# Designing a minibinder for DNA polymerase III subunit psi

The target is DNA polymerase III subunit psi from Photobacterium.

Target sequence: MKQRDLQLMKAIGLTYWQIRKPGFFPEQEQPMIDLPDTCQLLFVCDEELDEHDRWLFGRILGSMKLTPEQALCIPAAAVEQVREHHLKWCWVAGCEAAHPAGCQLLTSPSLKSMHTNPGAKKALWQQICSYDA

Starting binder: SNMSVREFKDIASKYGFTMDEIINILKNNHPEVARLLEKAKAAGDGIVEDDDVQELMKKIAEKMINFFGQ

Backbone model:
Amino acid sequence: MKQRDLQLMKAIGLTYWQIRKPGFFPEQEQPMIDLPDTCQLLFVCDEELDEHDRWLFGRILGSMKLTPEQALCIPAAAVEQVREHHLKWCWVAGCEAAHPAGCQLLTSPSLKSMHTNPGAKKALWQQICSYDA
Amino acid sequence: SNMSVREFKDIASKYGFTMDEIINILKNNHPEVARLLEKAKAAGDGIVEDDDVQELMKKIAEKMINFFGQ
């Protein structure tokens, strides 16, 4: 991860790089993960986010009235390691993953494709509003 | 001042939503509002005087502008 990417992640408060490697552990040796009590949204993606993707992610969080401290980004392979959590949302973007029990599933294409796909942004908003509206 | 159904439809259509889509979103949590909006749609997009309908239309319009707009 380049130094610029670390500074951008810190600017939006996203704790991304600490979890990017859970898939390097063998399944039978992988530790279980208890998410912080403050984490209300788990963002699941396998693609590396550039500055533009992180900007879009931050705007979507803001529209959901969430702060960056309330979100965590993990790869799809790490979702099975999640045990205890207080999530409201699990957002799976551009990949295949099971979602933790006890939260609402949101699905979309990758953030990268959403920049040029207004239908994807519409579909995500419809899912969010169907639970909250 | 009250928002007409026509004004709300104009905002929703700007962001690619039909009135039917919005009504369907509302059915689970706001079934009475959804019912009143169905009636207003059939009756020509006028002003629905119900306070809950007005509050929810304005709230949804604000959410659309914040999520899709600048």
């Amino acid at each position: 991860m380049k130094q610029r990417d670390l500074q951008l992640m810190k600017a939006i408060g996203l704790t991304y790089w600490q979890i990017r490697k859970p898939g390097f552990f063998p399944e039978q040796e992988q530790p279980m993960i208890d998410l912080p009590d403050t984490c209300q949204l788990l963002f699941v993606c396998d693609e590396e986010l550039d500055e533009h993707d992180r900007w879009l992610f931050g705007r979507i969080l803001g529209s959901m009235k969430l702060t960056p401290e309330q979100a965590l980004c993990i790869p799809a392979a790490a979702v099975e390691q999640v045990r205890e959590h207080h999530l409201k949302w699990c957002w799976v973007a551009g990949c295949e993953a099971a979602h933790p029990a006890g939260c609402q599933l949101l699905t979309s294409p990758s953030l990268k494709s959403m920049h040029t796909n207004p239908g994807a942004k519409k579909a995500l908003w419809q899912q969010i509003c169907s639970y909250d509206a | 001042s009250n928002m007409s159904v026509r004004e709300f439809k104009d905002i929703a259509s700007k962001y690619g939503f039909t009135m039917d889509e919005i009504i369907n979103i509302l059915k689970n949590n706001h079934p009475e509002v959804a019912r009143l909006l169905e009636k207003a749609k059939a009756a020509g997009d006028g002003i629905v005087e119900d306070d809950d309908v007005q509050e929810l239309m304005k709230k949804i319009a604000e959410k659309m502008i914040n999520f899709f707009g600048q």

Every structure and binding effect described here is computed, not measured.

## Phe67 to Ile and Phe68 to Lys

Problem: In the binder's fourth helix, Phe67 touches target Ile60, Ser63, Lys121, Trp125 and Ile128, while Phe68 touches Lys121, Lys122 and Trp125. Would ordering Phe67 to Ile with Phe68 to Lys give a better predicted binder than the starting baseline?

Solution: No, a far worse one, with no reliable pose. Losing both rings probably uncovers target Trp125, and the new lysine may repel the target's lysines, but the two effects cannot be separated.

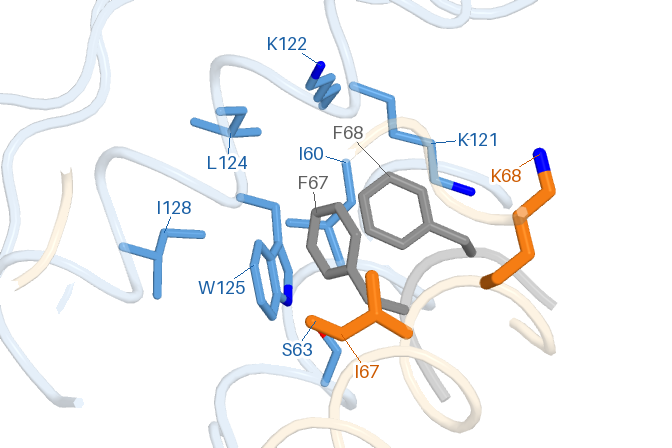
Phe67 to Ile and Phe68 to Lys near target Lys121, Lys122 and Trp125, with old side chains gray, new ones orange and target residues blue. Here and below, any dashes link polar atoms that lie close in one sampled model; the text counts only contacts that most of the models share.

## His30 to Asn and Gln70 to Gly

Problem: The binder's loop residue His30 rests on target Ala133, and its terminal Gln70 grazes target Trp55 and Arg59. Can His30 to Asn with Gln70 to Gly be regarded as beneficial for predicted engagement?

Solution: Yes, and this candidate becomes the baseline. Asn30 keeps the Ala133 contact and hydrogen-bonds to the target's Ser130 backbone, while Gly70 only brushes Arg59. Binder Leu26, Lys59 and Lys63 also gain contacts with the target's last two residues. Better anchoring there may explain the gain, though this candidate isolates neither replacement.

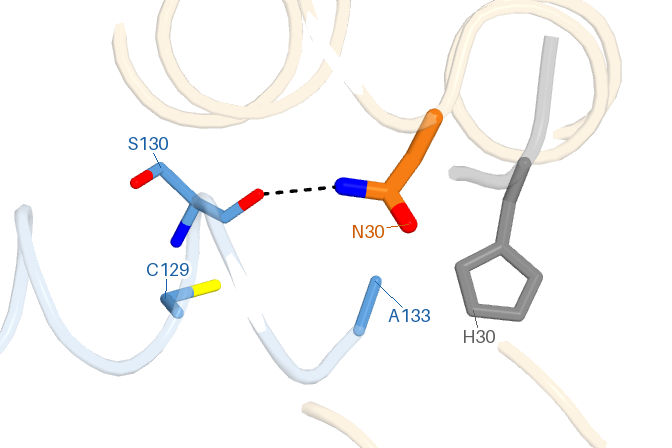
His30 to Asn near target Cys129, Ser130 and Ala133.

## Phe67 to Arg

Problem: Binder Phe67 now lies among target Ile60, Ser63, Lys121, Leu124, Trp125 and Ile128. Does Phe67 to Arg make a better binder in the model?

Solution: No, a much worse one, lacking a dependable pose. Burying a charge among these mostly nonpolar side chains is probably costly.

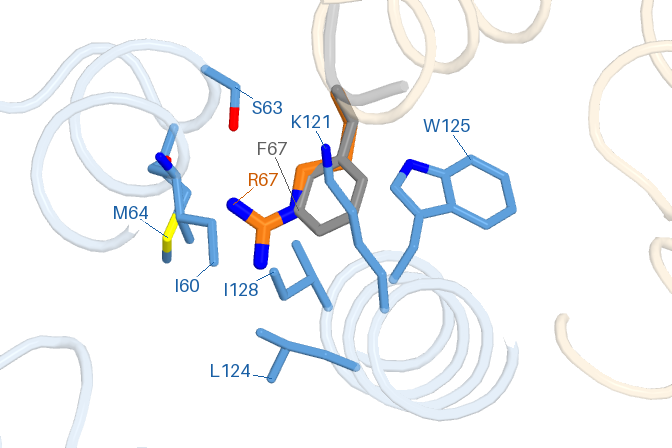
Phe67 to Arg near target Ile60, Leu124, Trp125 and Ile128.

## Phe67 to Asp

Problem: The same binder ring also touches the positively charged target Lys121. Would ordering Phe67 to Asp give a better predicted binder?

Solution: No, a far worse one, with no trustworthy pose. Any attraction to the lysine seems unable to repay stripping water from a carboxylate and leaving the pocket underfilled.

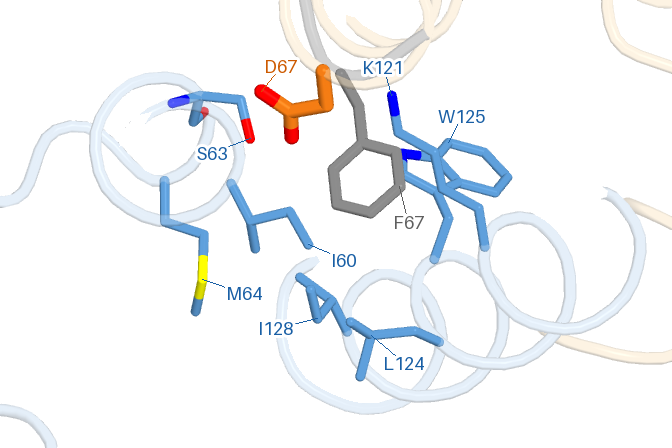
Phe67 to Asp near target Ile60, Lys121 and Trp125.

## Lys58 to Ser

Problem: Lys58, in the binder's fourth helix, has no lasting contact with the target. Is Lys58 to Ser expected to benefit engagement?

Solution: No, it is essentially inconsequential, and the baseline stays. Serine makes no lasting contact either, which likely explains the tolerance. Binder Asn29 loses its hydrogen bond to target Ser130 without evident cost.

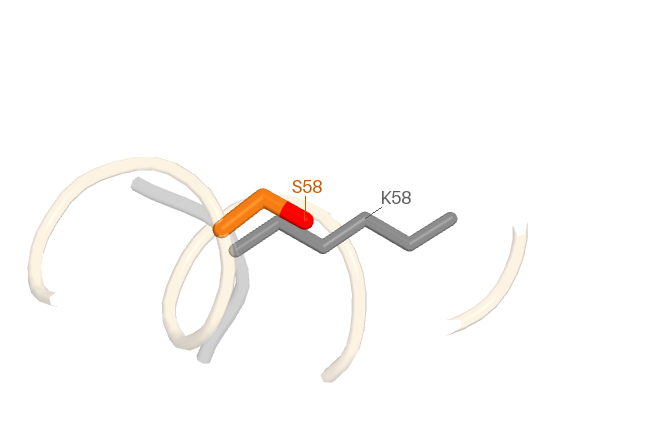
Lys58 to Ser, with no target residue close enough to draw.

## Met64 to Leu

Problem: Met64, in the binder's fourth helix, leans against target Trp125. Does Met64 to Leu improve the modelled binder?

Solution: No, it makes it worse. Leucine still meets Trp125, and binder Lys63 gains a salt bridge to target Asp132. However, binder Ile25 and Asn30 lose their contacts with Ser130, and Leu26 leaves Ala133. The branched side chain may seat the binder differently from flexible methionine.

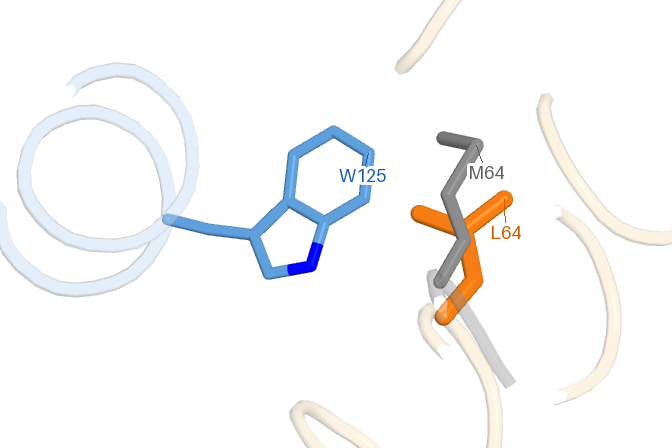
Met64 to Leu beside target Trp125.

## Leu26 to Phe and Phe67 to Met

Problem: Leu26, in the binder's second helix, touches target Cys129 and Ala133, while Phe67 fills the pocket beside target Trp125. Would ordering Leu26 to Phe with Phe67 to Met give a better predicted binder?

Solution: No, a worse one. Phe26 keeps only Cys129. Met67 reaches target Ile60, Ser63 and Trp125 but misses Lys121, Leu124 and Ile128, and binder Asn30 and Lys63 lose hydrogen bonds. Methionine seems to fill the pocket only partly, though either replacement could be responsible.

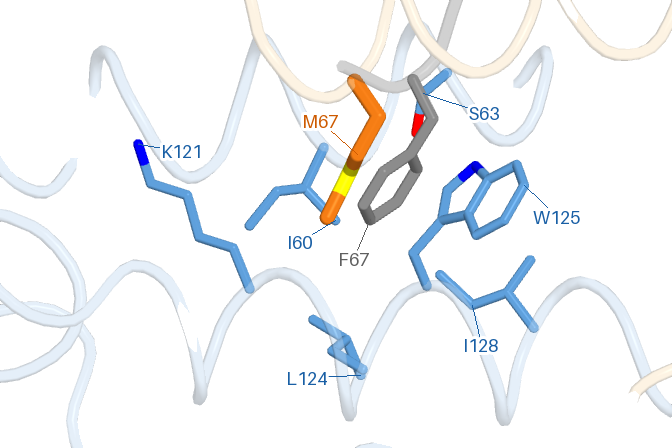
Phe67 to Met near target Ile60, Ser63, Trp125 and Ile128.

## Leu26 to Gly and Ile60 to Val

Problem: Binder Leu26 covers target Cys129 and Ala133, and the binder's own Ile60, in its fourth helix, just grazes target Trp125. Is Leu26 to Gly with Ile60 to Val predicted to be beneficial?

Solution: No, it is strongly detrimental, and no convincing pose emerges. Glycine removes a nonpolar contact and tends to destabilize helices, but valine's shorter reach may also contribute.

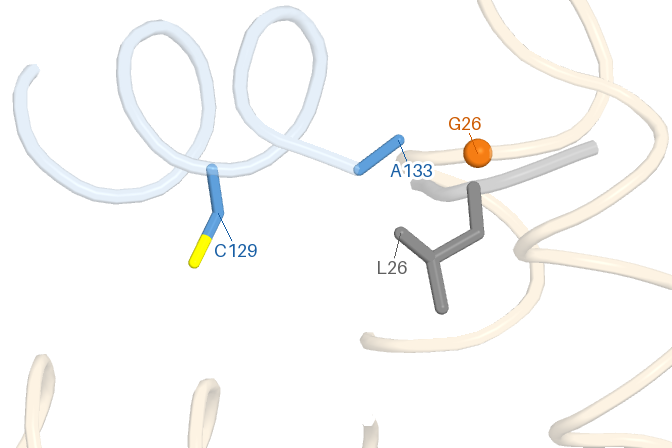
Leu26 to Gly near target Cys129 and Ala133.

## Asn66 to Ile

Problem: Asn66, in the binder's fourth helix, makes only glancing contact with target Ser63. Does Asn66 to Ile make a better binder in the model?

Solution: Yes, it does, and Ile66 joins the baseline. It settles against target Gly62 and Ser63, whose small size probably leaves a surface that a nonpolar side chain can cover. Binder Ile60 now packs against target Trp125, and Phe67 gains a backbone hydrogen bond with target Arg59.

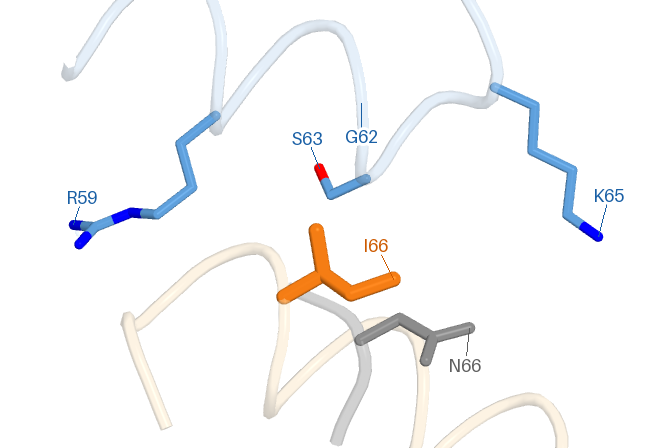
Asn66 to Ile near target Arg59, Gly62, Ser63 and Lys65.

## Phe68 to Met

Problem: Binder Phe68 lies against target Lys121, Lys122 and Trp125. Would ordering Phe68 to Met give a better predicted binder?

Solution: No, a far worse one, with no reliable pose. Nonpolar character alone appears insufficient. A flat ring probably fits the tryptophan and the lysines' hydrocarbon stems better than a flexible chain does.

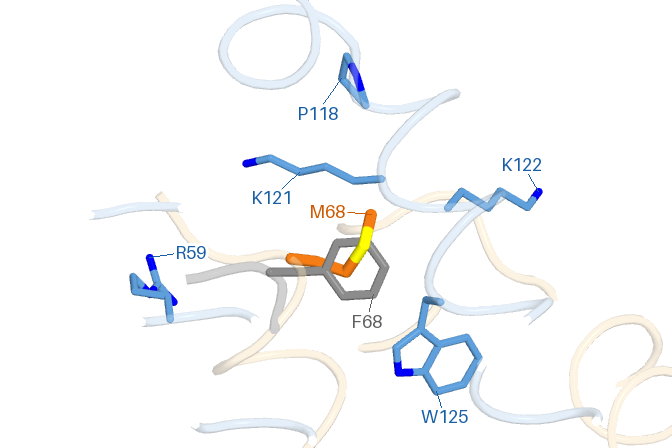
Phe68 to Met near target Lys121, Lys122 and Trp125.

## Phe68 to His

Problem: Binder Phe68 presents a six-membered ring to those same three target residues. Can Phe68 to His be regarded as beneficial for predicted engagement?

Solution: No, it is severely detrimental, and the pose becomes uncertain. Histidine is aromatic but smaller and more polar, suggesting that this site needs a ring that is also broad and hydrophobic.

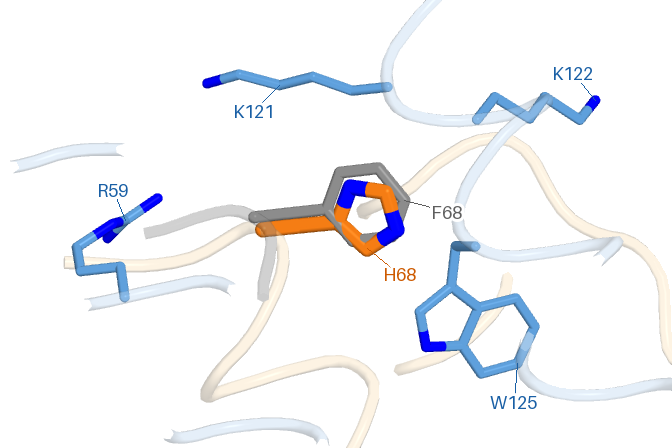
Phe68 to His near target Arg59, Lys121, Lys122 and Trp125.

## Phe17 to Leu

Problem: Phe17, in a binder loop, spans target Lys122, Trp125 and Gln126. Does Phe17 to Leu improve the modelled binder?

Solution: No, it makes it much worse. Leucine keeps Lys122 and Trp125 but loses Gln126. Binder Ile25 shifts from target Ser130 toward Trp125, and Leu26 and Asn30 lose contacts near the target's end. The larger ring may hold this whole side in position.

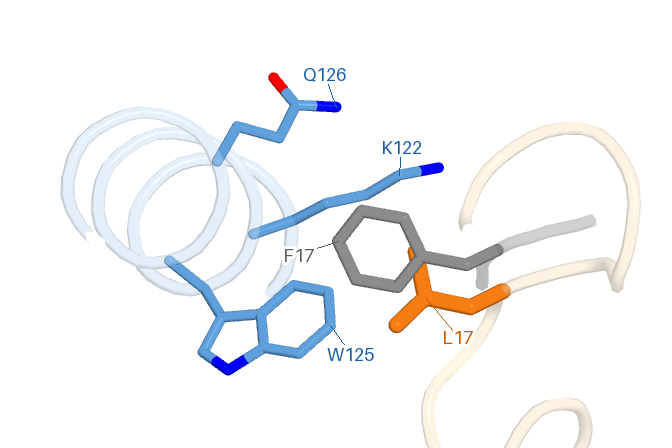
Phe17 to Leu near target Lys122, Trp125 and Gln126.

## Asn30 to His

Problem: Binder Asn30 hydrogen-bonds to the target's Ser130 backbone and touches Ala133. Would ordering Asn30 to His, restoring the original residue, give a better predicted binder?

Solution: No, a worse one. Histidine bonds to the Ala133 backbone instead, while binder Val33 and Lys59 lose their contacts with that residue. Asparagine seems better sized for reaching Ser130, which suggests that it contributed to the earlier paired gain.

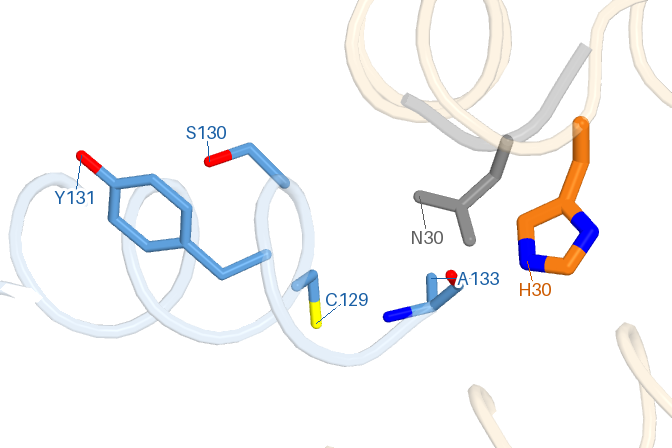
Asn30 to His near target Ser130 and Ala133.

## Asn30 to Ser

Problem: Binder Asn30 links its loop to target Ser130 and Ala133. Is Asn30 to Ser expected to benefit engagement?

Solution: No, it is highly detrimental. Serine makes no lasting target contact, and binder Ile25 and Leu26 lose their packing against Ser130 and Ala133, respectively. Although polar, serine is probably too short to bridge the gap.

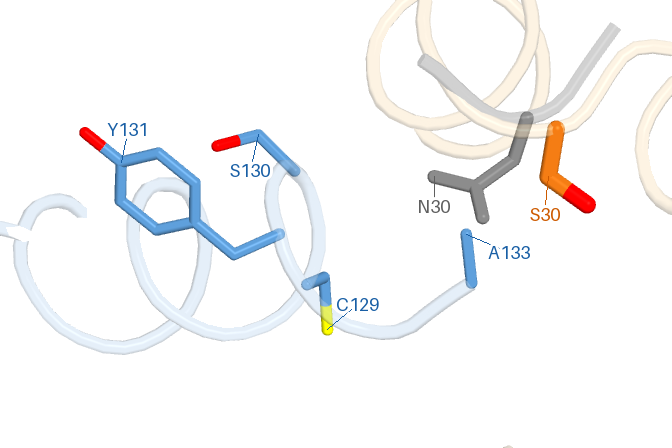
Asn30 to Ser near target Cys129, Ser130 and Ala133.

## Asn29 to Tyr and Phe67 to Leu

Problem: Asn29, in the binder's second helix, hydrogen-bonds to the target's Ser130 backbone, while Phe67 occupies the pocket beside target Trp125. Does Asn29 to Tyr with Phe67 to Leu make a better binder in the model?

Solution: No, a far worse one, without a credible pose. Tyrosine may crowd its site and leucine may underfill the pocket, but the blame cannot be divided.

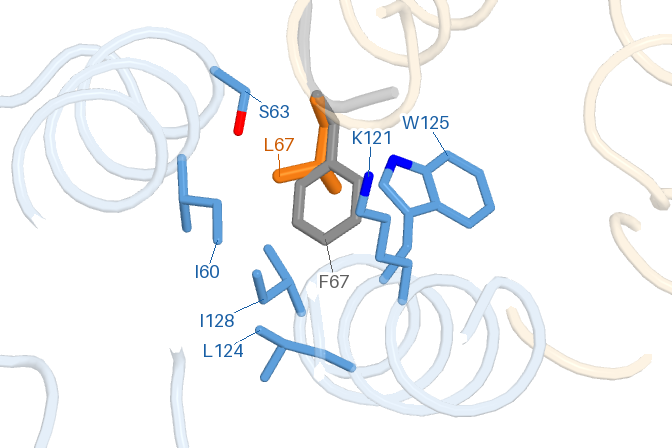
Phe67 to Leu near target Ile60, Leu124, Trp125 and Ile128.

## Asn29 to Thr

Problem: Binder Asn29 contacts the target through that Ser130 backbone bond. Would ordering Asn29 to Thr give a better predicted binder?

Solution: No, a much worse one. Threonine keeps the bond and even packs against Ser130, but binder Asn30 and Lys63 lose their hydrogen bonds and Val33 leaves target Ala133. Branching close to the backbone may disturb the helix and its neighbors.

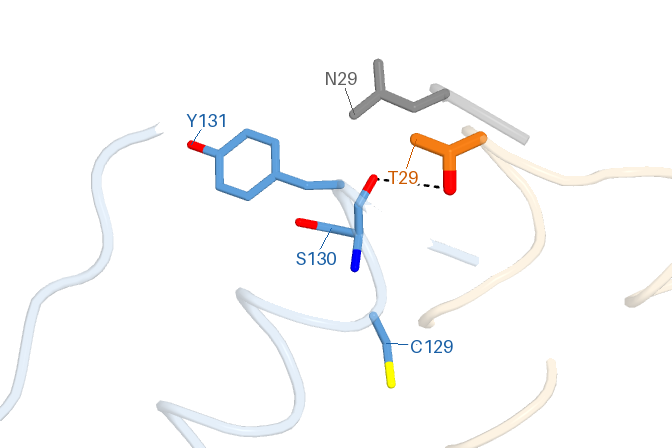
Asn29 to Thr near target Cys129, Ser130 and Tyr131.

## Phe67 to Tyr

Problem: The ring of binder Phe67 sits among target Ile60, Leu124, Trp125 and Ile128. Is Phe67 to Tyr predicted to be beneficial?

Solution: No, it is strongly detrimental, leaving no dependable pose. Tyrosine adds only a hydroxyl, so the pocket probably lacks either room or a hydrogen-bonding partner for it.

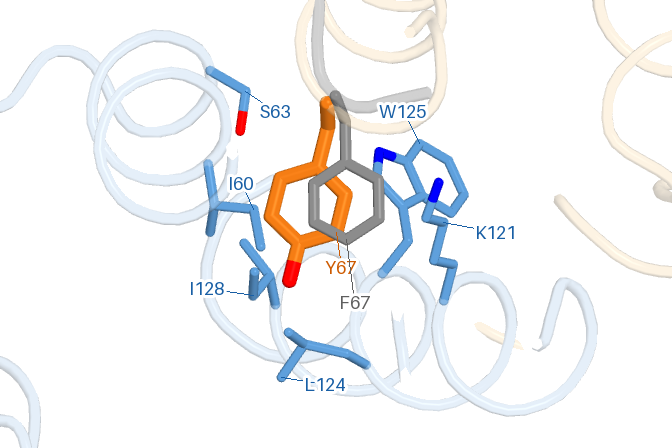
Phe67 to Tyr near target Ile60, Leu124, Trp125 and Ile128.

## Val33 to Lys

Problem: Val33, in the binder's third helix, touches target Ala133. Does Val33 to Lys improve the modelled binder?

Solution: Yes, it does, and Lys33 enters the baseline. It keeps the packing and adds a hydrogen bond to the Ala133 backbone. Because Ala133 ends the chain, its terminal carboxylate may favor a long, positive side chain. Binder Asn29 also gains contact with target Tyr131, while Leu26 leaves Cys129.

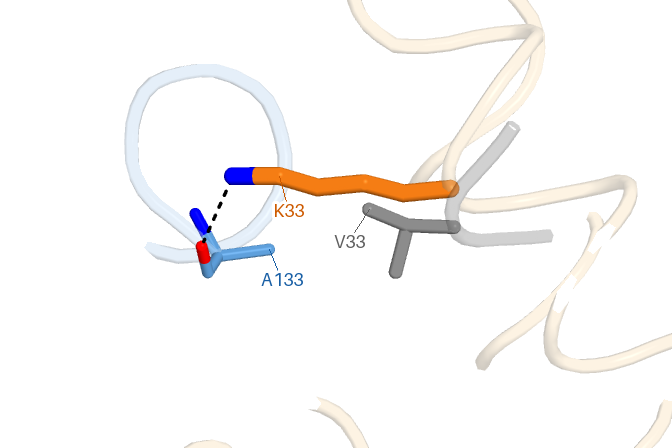
Val33 to Lys beside target Ala133.

## What this target wants from a binder

The best design carries His30 to Asn, Val33 to Lys, Asn66 to Ile and Gln70 to Gly. It is predicted to bind far better than the starting binder, with a confidently modelled interface.

Final binder: SNMSVREFKDIASKYGFTMDEIINILKNNNPEKARLLEKAKAAGDGIVEDDDVQELMKKIAEKMIIFFGG

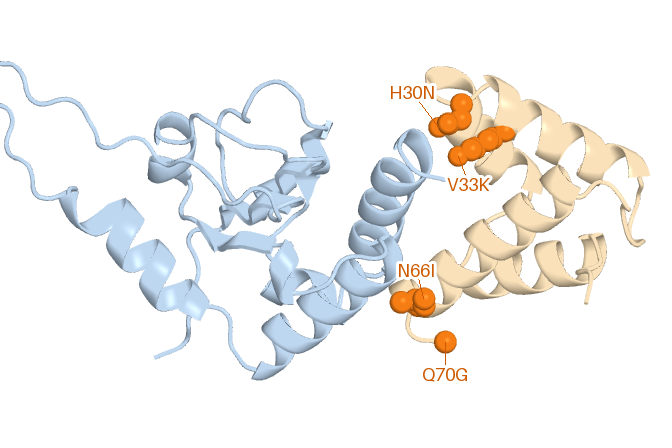
The final complex, with the target pale blue, the binder pale orange and side chains that differ from the start as orange spheres.

The predictions favor a hydrophobic cluster around target Trp125. Binder Phe17, Phe67 and Phe68 carry it, supported by Ile60 and Met64, while Ile66 extends the packing over target Gly62 and Ser63. Binder Glu21 and Glu62 form salt bridges with target Lys122 and Lys65, respectively, though neither was varied.

At the target's tail, the predictions favor polar side chains of the right reach: binder Asn29 and Asn30 for the Ser130 backbone, Lys33 for Ala133 and Lys63 for Asp132, with nonpolar Ile25 and Leu26 packing alongside.

They disfavor charge or a hydroxyl at binder position 67, smaller substitutes for the three phenylalanines, leucine at 64, threonine at 29, and serine or histidine at 30.